The target is limonene 1,2-epoxide hydrolase from Actinomycetes: MSEDSTTIPASGSSIVTVQSFLDALTSGELDAATDLLTDDIAWHNTSLPTVRGRSRVRGMLHGMARPWVGFEVVTHHIATDGDVVLTERTDIFRLGPVEIGFWVCGTFHLRDGRIAVWDDHFSPGNMALGALRGLLHAVTGRRAVAA

The starting design is an 81-residue minibinder with three helices: NDDDGGGGSDDEEYKRMMREMGQNLEVLEKFVDIAYTGLSPIEKLERLKRVVEAAMARYGATPVFKFLHSDINFLIAYLSN

Folding the sequences together gives this model.
Amino acid sequence: MSEDSTTIPASGSSIVTVQSFLDALTSGELDAATDLLTDDIAWHNTSLPTVRGRSRVRGMLHGMARPWVGFEVVTHHIATDGDVVLTERTDIFRLGPVEIGFWVCGTFHLRDGRIAVWDDHFSPGNMALGALRGLLHAVTGRRAVAA
Amino acid sequence: NDDDGGGGSDDEEYKRMMREMGQNLEVLEKFVDIAYTGLSPIEKLERLKRVVEAAMARYGATPVFKFLHSDINFLIAYLSN
Repeated sequence: MSEDSTTIPASGSSIVTVQSFLDALTSGELDAATDLLTDDIAWHNTSLPTVRGRSRVRGMLHGMARPWVGFEVVTHHIATDGDVVLTERTDIFRLGPVEIGFWVCGTFHLRDGRIAVWDDHFSPGNMALGALRGLLHAVTGRRAVAA
Repeated sequence: NDDDGGGGSDDEEYKRMMREMGQNLEVLEKFVDIAYTGLSPIEKLERLKRVVEAAMARYGATPVFKFLHSDINFLIAYLSN
């Protein structure tokens, strides 16, 4: 029996779980983050194949982990409808001096207190503009946010 | 249950994604190295262009490499004008 359904209001617990997940990603605690996923997690990203299974998601996140790679999530709004959590965010990839920020609308479906679906939607065009701006600022010595 | 031994297409897609991620990270690490030099912006971009072209010759002209190549050419033109 999971710990999620009988002693904590589902809406409050669901938001806390998703916030903990995003915070763990931002702090680079990838095992702590992926421990919040179900074994059969489905990770959807716009225009990319779905990554299924906690081991595969963990492997992909660890594969991206380099001392010069950072990831930050700035959550603007978070709300819940039962076991579904809705987020409006800006995600930022930091690749050394290159900062690539883009707007994301993501939904999370929870099951037994863990994330079973991680479904991010973003504009590929906005991400592309973020990448272009980030590269320009890196080569000229300006920060993307300061521009 | 995390084993992807199922239909084969999921396993192939995951392996492809992991391979391409490794190739992209190799290129991006060189971008980071070049970005930290004291070279001028144009000189940095010309070196980045050569890195991407070498990657395309070695790994193929994937969508990511085509995108990077196009961006670099755009920025060279932008900063040259």

The site is largely hydrophobic. The binder's first helix runs from target residues P49 and V51, past R56, M60 and M64, to W68, L95 and P97. Its other two helices meet a helical stretch of the target from A128 to T140. All structures and outcomes here come from computer prediction, and none is measured. Each mutant is built on, and compared with, the incumbent, meaning the best design so far.

What does F67L do to predicted affinity? It leaves it about where it was. Phenylalanine and leucine at this spot in the binder's third helix both rest against the target's A128, so the aromatic ring seems optional. The starting design remains the incumbent.

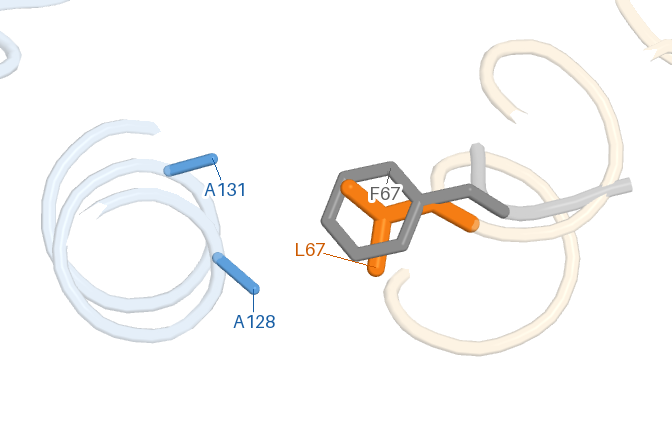
F67L beside target A128 and A131, with the old side chain in gray, the new one in orange and target residues in blue. Only one of the repeated predictions is pictured each time, with dashes for its possible hydrogen bonds; the text goes by what most predictions agree on, which may be fewer bonds.

Does M17G do anything to binding at all? Yes, it is predicted to weaken it, and the edit is dropped. The methionine reaches from the first helix to the target's P49, V51 and M60, while glycine holds no lasting contact. Lost hydrophobic packing is the likely cost, and glycine may also loosen the helix.

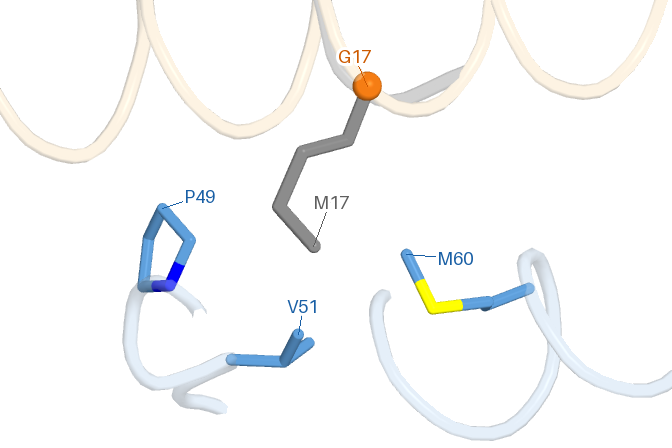
M17G with target P49, V51 and M60.

Does V32R improve binding, or is it a liability? It improves predicted binding, and this mutant becomes the incumbent. Arginine keeps valine's contacts with target W68 and G96 and adds P97, while the binder's F31 picks up target L135. Arginine has a long hydrocarbon stem beneath its charge, and that reach may suit these loops.

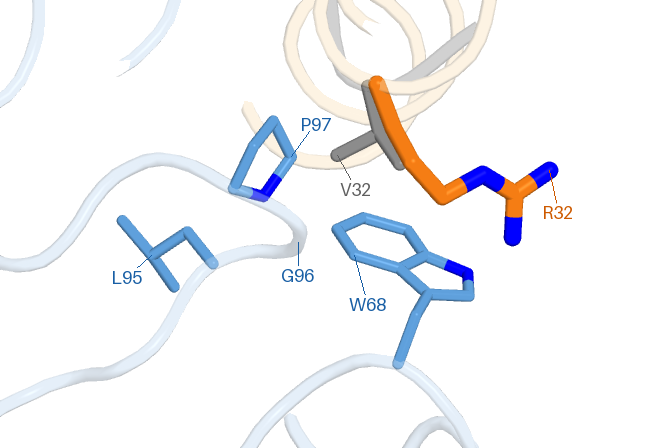
V32R among target W68, L95, G96 and P97.

What happens to affinity with E29F? The prediction falls sharply, and the edit is discarded. The first-helix glutamate lies against target W68, but the mutant cannot be placed on the target with any confidence. That leaves no reliable contacts to explain the loss.

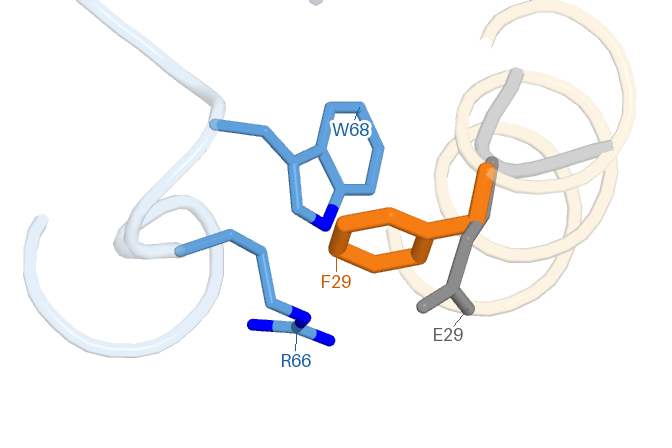
E29F near target R66 and W68, with the mutant laid onto the incumbent's pose.

Do L48M, F67L and D71E together change binding? Yes, they strengthen it in the model, and all three carry forward. In the second helix, L48 only grazes target L135, whereas methionine settles against V139. Binder position 67 stays on target A128. At 71, the longer glutamate keeps target L132, adds A131 and forms a hydrogen bond to the L132 backbone. F67L was neutral alone, which points toward the other two edits without separating them.

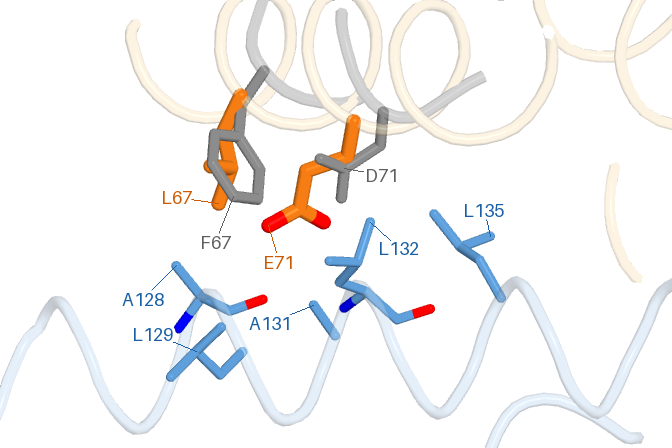
D71E and F67L along target A128, L129, A131, L132 and L135.

Is L28F a help or a hindrance? It helps predicted binding and joins the incumbent. Leucine in the first helix touches target W68 and L95, and phenylalanine reaches V98 as well, although the binder's R32 lets go of target G96. The larger ring probably fills this hydrophobic patch better.

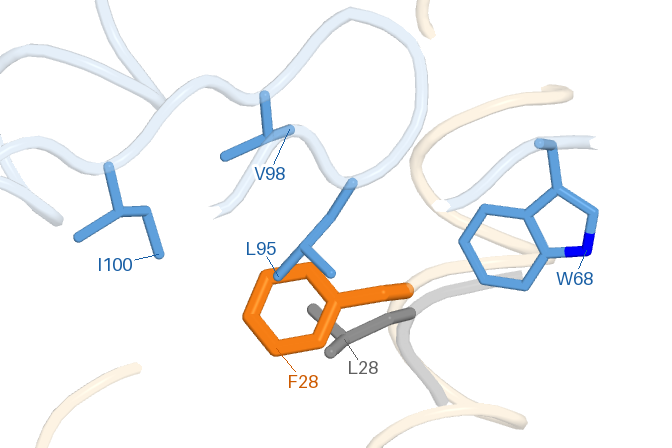
L28F with target W68, L95, V98 and I100.

How does G6Q affect affinity? The prediction hardly moves, so the incumbent stays. This position sits in the binder's opening loop, where neither glycine nor glutamine makes steady contact with the target.

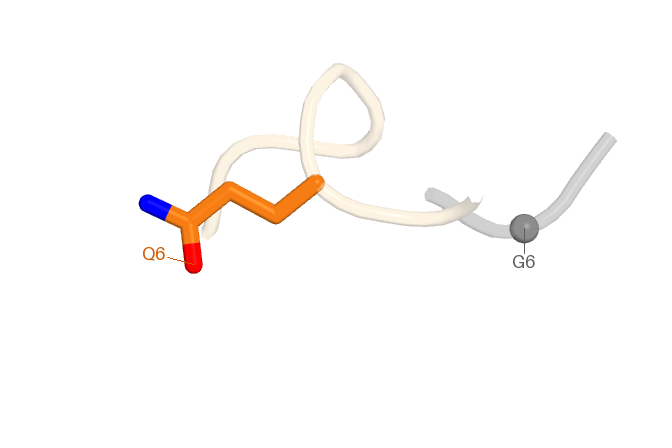
G6Q, with the old binder laid onto the new pose and no target residue near enough to draw.

Does Y36M make any difference to binding? Not really: it is computed to be neutral and is not kept. Tyrosine in the first helix leans on target P97, and methionine gives up that contact, which suggests it contributes little.

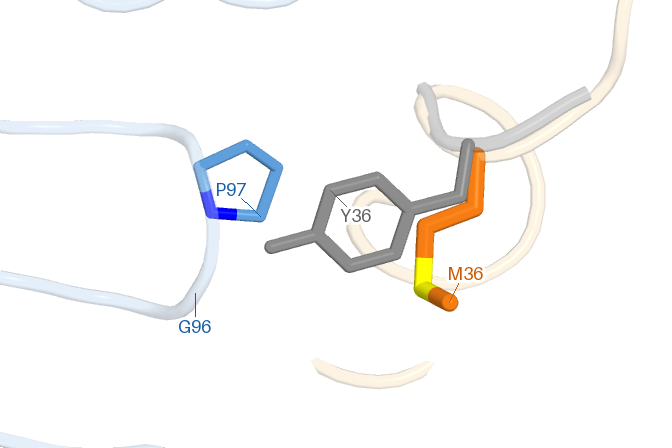
Y36M beside target G96 and P97.

Do Y14D, M21Y and R32L improve binding, or are they a liability? They are a large predicted liability and are set aside. Binder Y14 lies across target V51, R56 and M60 and hydrogen-bonds to the R56 backbone. Aspartate keeps only R56, now with a salt bridge. Tyrosine at 21 gains a hydrogen bond to the backbone of target M64 but loses M60 and G63, and leucine at 32 trades target W68 for G96. Other first-helix contacts shift too. The new polar bonds apparently cannot repay the lost packing, though no single edit can be blamed.

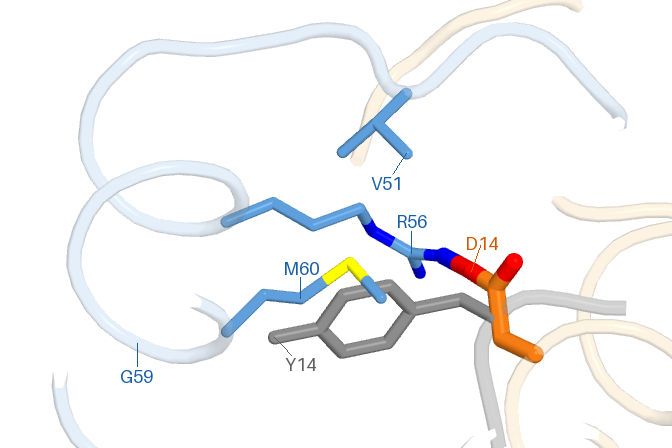
Y14D with target V51, R56, G59 and M60.

What does E71Q do to expected affinity? It leaves it essentially alone, and glutamate stays. Glutamine still touches target L132, loses A131 and moves its hydrogen bond to the backbone of A128, so the charge seems unnecessary. The binder's F28 also slips off target V98, hinting that this contact is not the whole benefit of the ring.

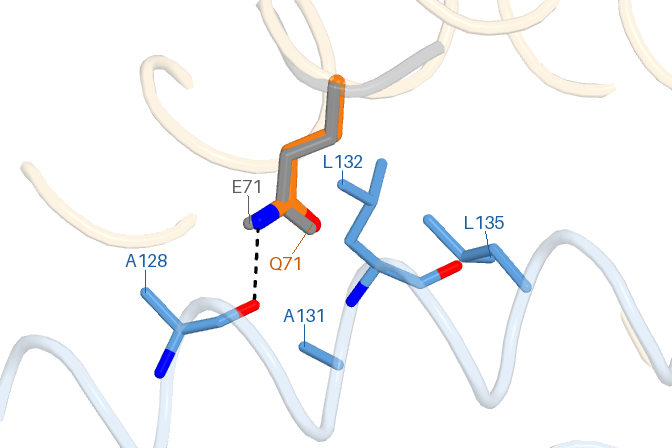
E71Q with target A128, A131, L132 and L135.

Does D11P do anything to binding? Not really, according to the prediction, and it is not adopted. In the incumbent, D11 forms a salt bridge with target R56, which proline merely brushes. The bridge appears dispensable, and proline may be tolerated because it falls so early in the first helix.

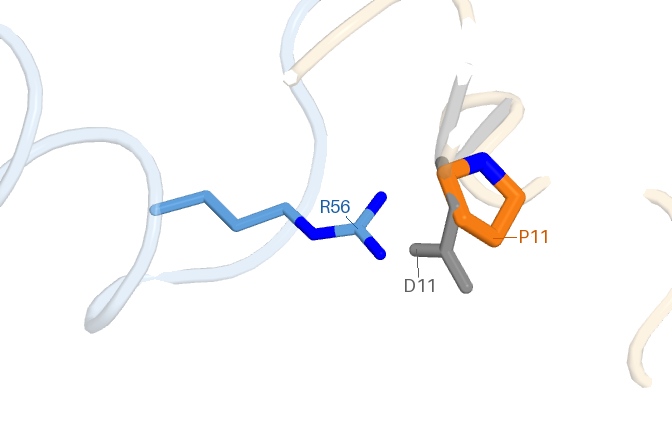
D11P beside target R56.

Are R32W, P41Q and L75M a gain or a loss? Together they are a heavy loss in modelled binding, so the incumbent holds. Tryptophan at 32 retains target W68 and P97, and methionine at 75 retains L132, L135 and L136. Glutamine at 41, in the second helix, keeps target V139 but loses T140. Elsewhere, binder L25, A35 and L79 part from target M64, A138 and L136, respectively. Such scattered losses suggest a poorer overall fit, but they do not identify the edit responsible.

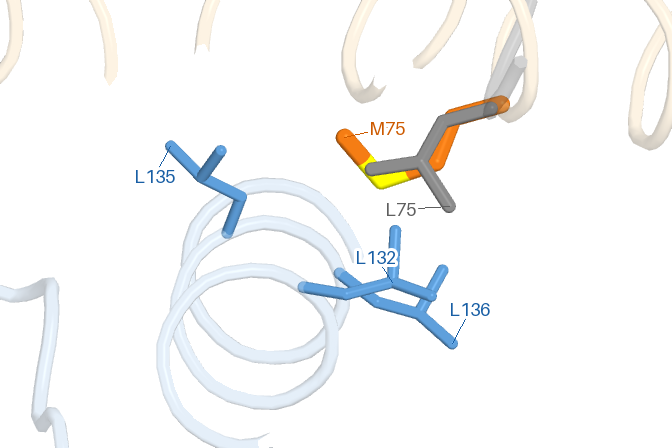
L75M against target L132, L135 and L136.

What do D10S, F28A and K44V do to affinity? They are predicted to reduce it, and none is kept. Binder position 10 only skims target R56 before and after, and position 44 stays on target V139. Alanine at 28 keeps target W68 but no longer reaches L95 or V98, while binder A35 and E71 lose target A138 and A131, respectively. An underfilled patch at 28 is a plausible cause, though this mutant does not isolate it.

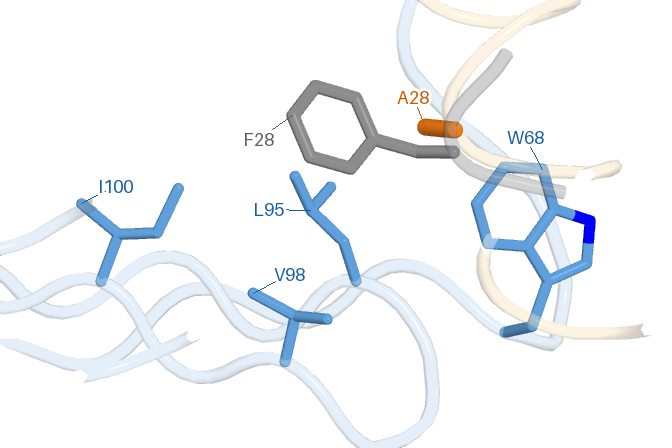
F28A with target W68, L95, V98 and I100.

Does L75Y alter binding at all? Yes, computed binding weakens, and leucine stays. From the third helix, leucine nestles among target L132, L135 and L136. Tyrosine adds a hydrogen bond to the L132 backbone but loses L135, and binder F74 and L79 come away from target L132 and L136, respectively. The long, rigid ring may be pushing its neighbours off the surface.

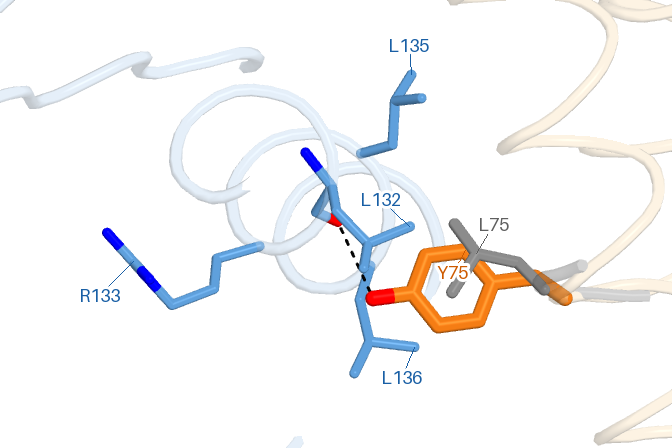
L75Y with target L132, R133, L135 and L136.

Does M18W improve binding, or is it a liability? Neither: it is neutral in the prediction and is not carried forward. Tryptophan keeps the first-helix methionine's contacts with target G59 and M60 and adds G63, while binder F28 loses target V98. There seems to be room for bulk here, but no net reward.

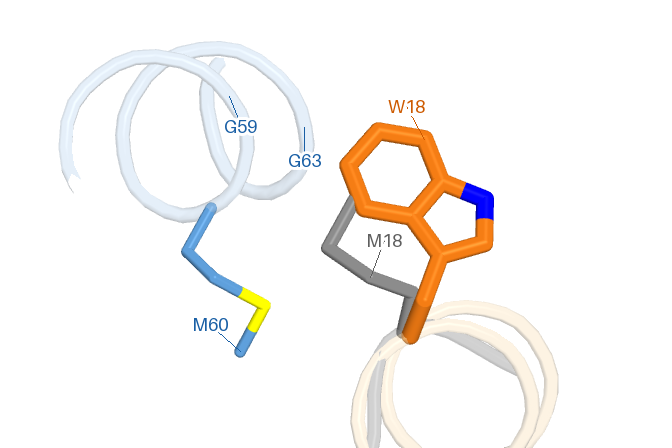
M18W over target G59, M60 and G63.

Where does E13V leave predicted affinity? About the same, so the incumbent is unchanged. Both side chains touch target P49 from the first helix, and that contact does not appear to depend on charge.

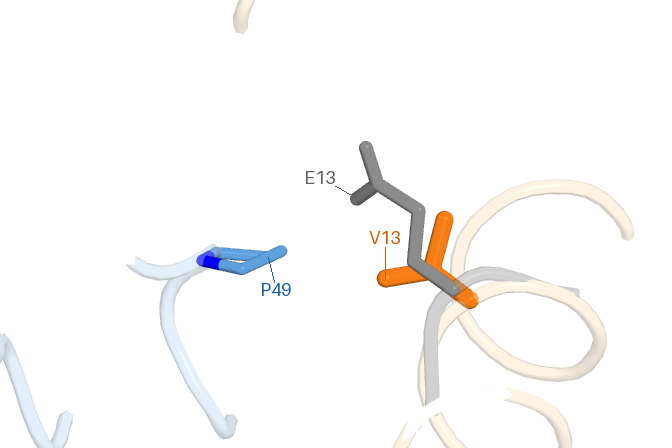
E13V beside target P49.

Do Y14W, L68M and E71V have any effect on binding? Yes, they are expected to weaken it, and they are dropped. Tryptophan at 14 touches only target R56, losing V51, M60 and the backbone hydrogen bond. Valine at 71 keeps target L132 but loses its own hydrogen bond and the contact with A131. The binder's L68, in the third helix, scarcely meets target L135, and methionine there finds no steady partner. Other contacts come and go across the interface. The losses at 14 and 71 are the likeliest causes, in unknown proportion.

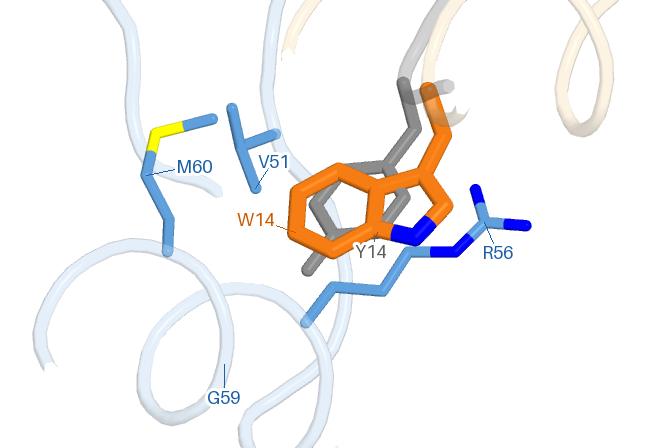
Y14W with target V51, R56, G59 and M60.

Is E29L an asset or a liability? It is a severe liability for predicted binding and is rejected. As with phenylalanine, replacing the glutamate beside target W68 leaves no trustworthy bound arrangement. The failure of both hydrophobic replacements suggests that polarity or charge matters here, though the contacts do not show why.

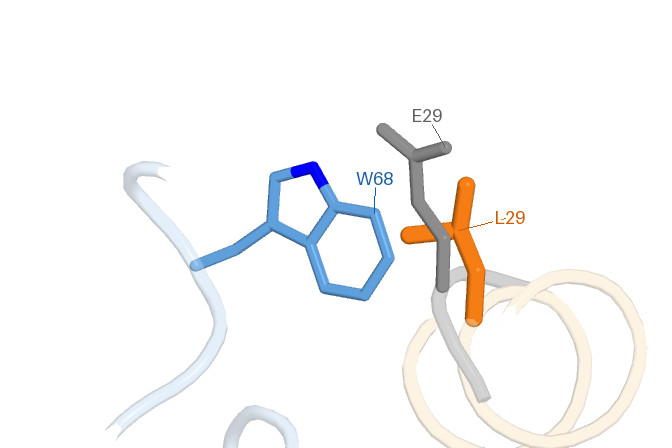
E29L next to target W68.

What does D11G do to affinity? It leaves the prediction much as it was, and the incumbent stands. Glycine gives up the salt bridge and has only a glancing contact with target R56. Like proline before it, it suggests the binder can manage without that bridge.

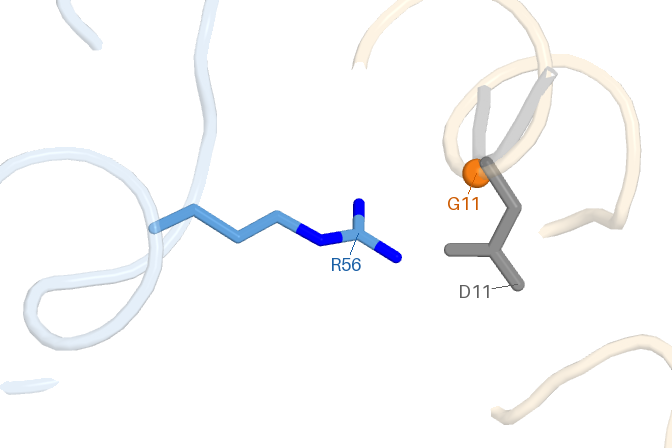
D11G beside target R56.

The best design overall carries L28F, V32R, L48M, F67L and D71E. It is predicted to bind far better than the start, with a confidently modelled interface.

Its sequence is: NDDDGGGGSDDEEYKRMMREMGQNLEVFEKFRDIAYTGLSPIEKLERMKRVVEAAMARYGATPVFKLLHSEINFLIAYLSN

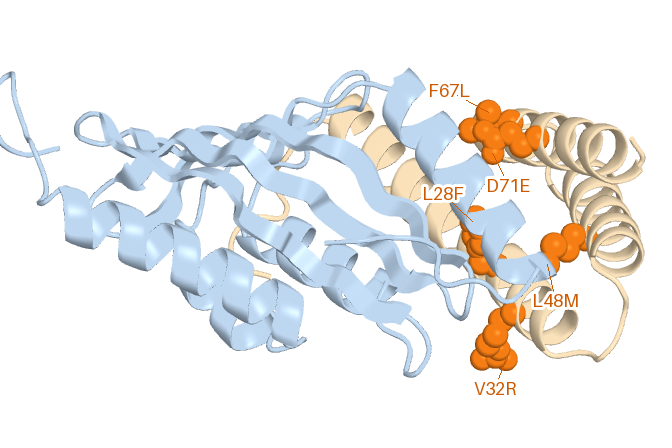
The whole final complex, with the target in pale blue, the binder in pale orange and side chains that differ from the start as orange spheres.

So what does this target want from a binder? Along the first helix, the predictions favor side chains large enough to cover its hydrophobic surface. That means methionine at 17 against target P49, V51 and M60, and phenylalanine at 28 against target W68 and L95. Binder Y14 and M21 also look worth keeping, though they were changed only alongside other edits. Around target W68, the predictions also favor charged residues: glutamate at 29, and the long reach of arginine at 32.

Against the target's A128 to T140 stretch, they favor leucine at binder position 75, and methionine at 48 in combination with a long polar side chain at 71. Either glutamate or glutamine there can hydrogen-bond to the target backbone. Binder positions 6, 11, 13, 18, 36 and 67 tolerate the replacements tried.

The predictions argue against stripping away the side chain at 17, putting leucine or phenylalanine at 29, placing tyrosine at 75, and probably shrinking 28. In these mutants, a new hydrogen bond or salt bridge does not make up for substantial lost packing.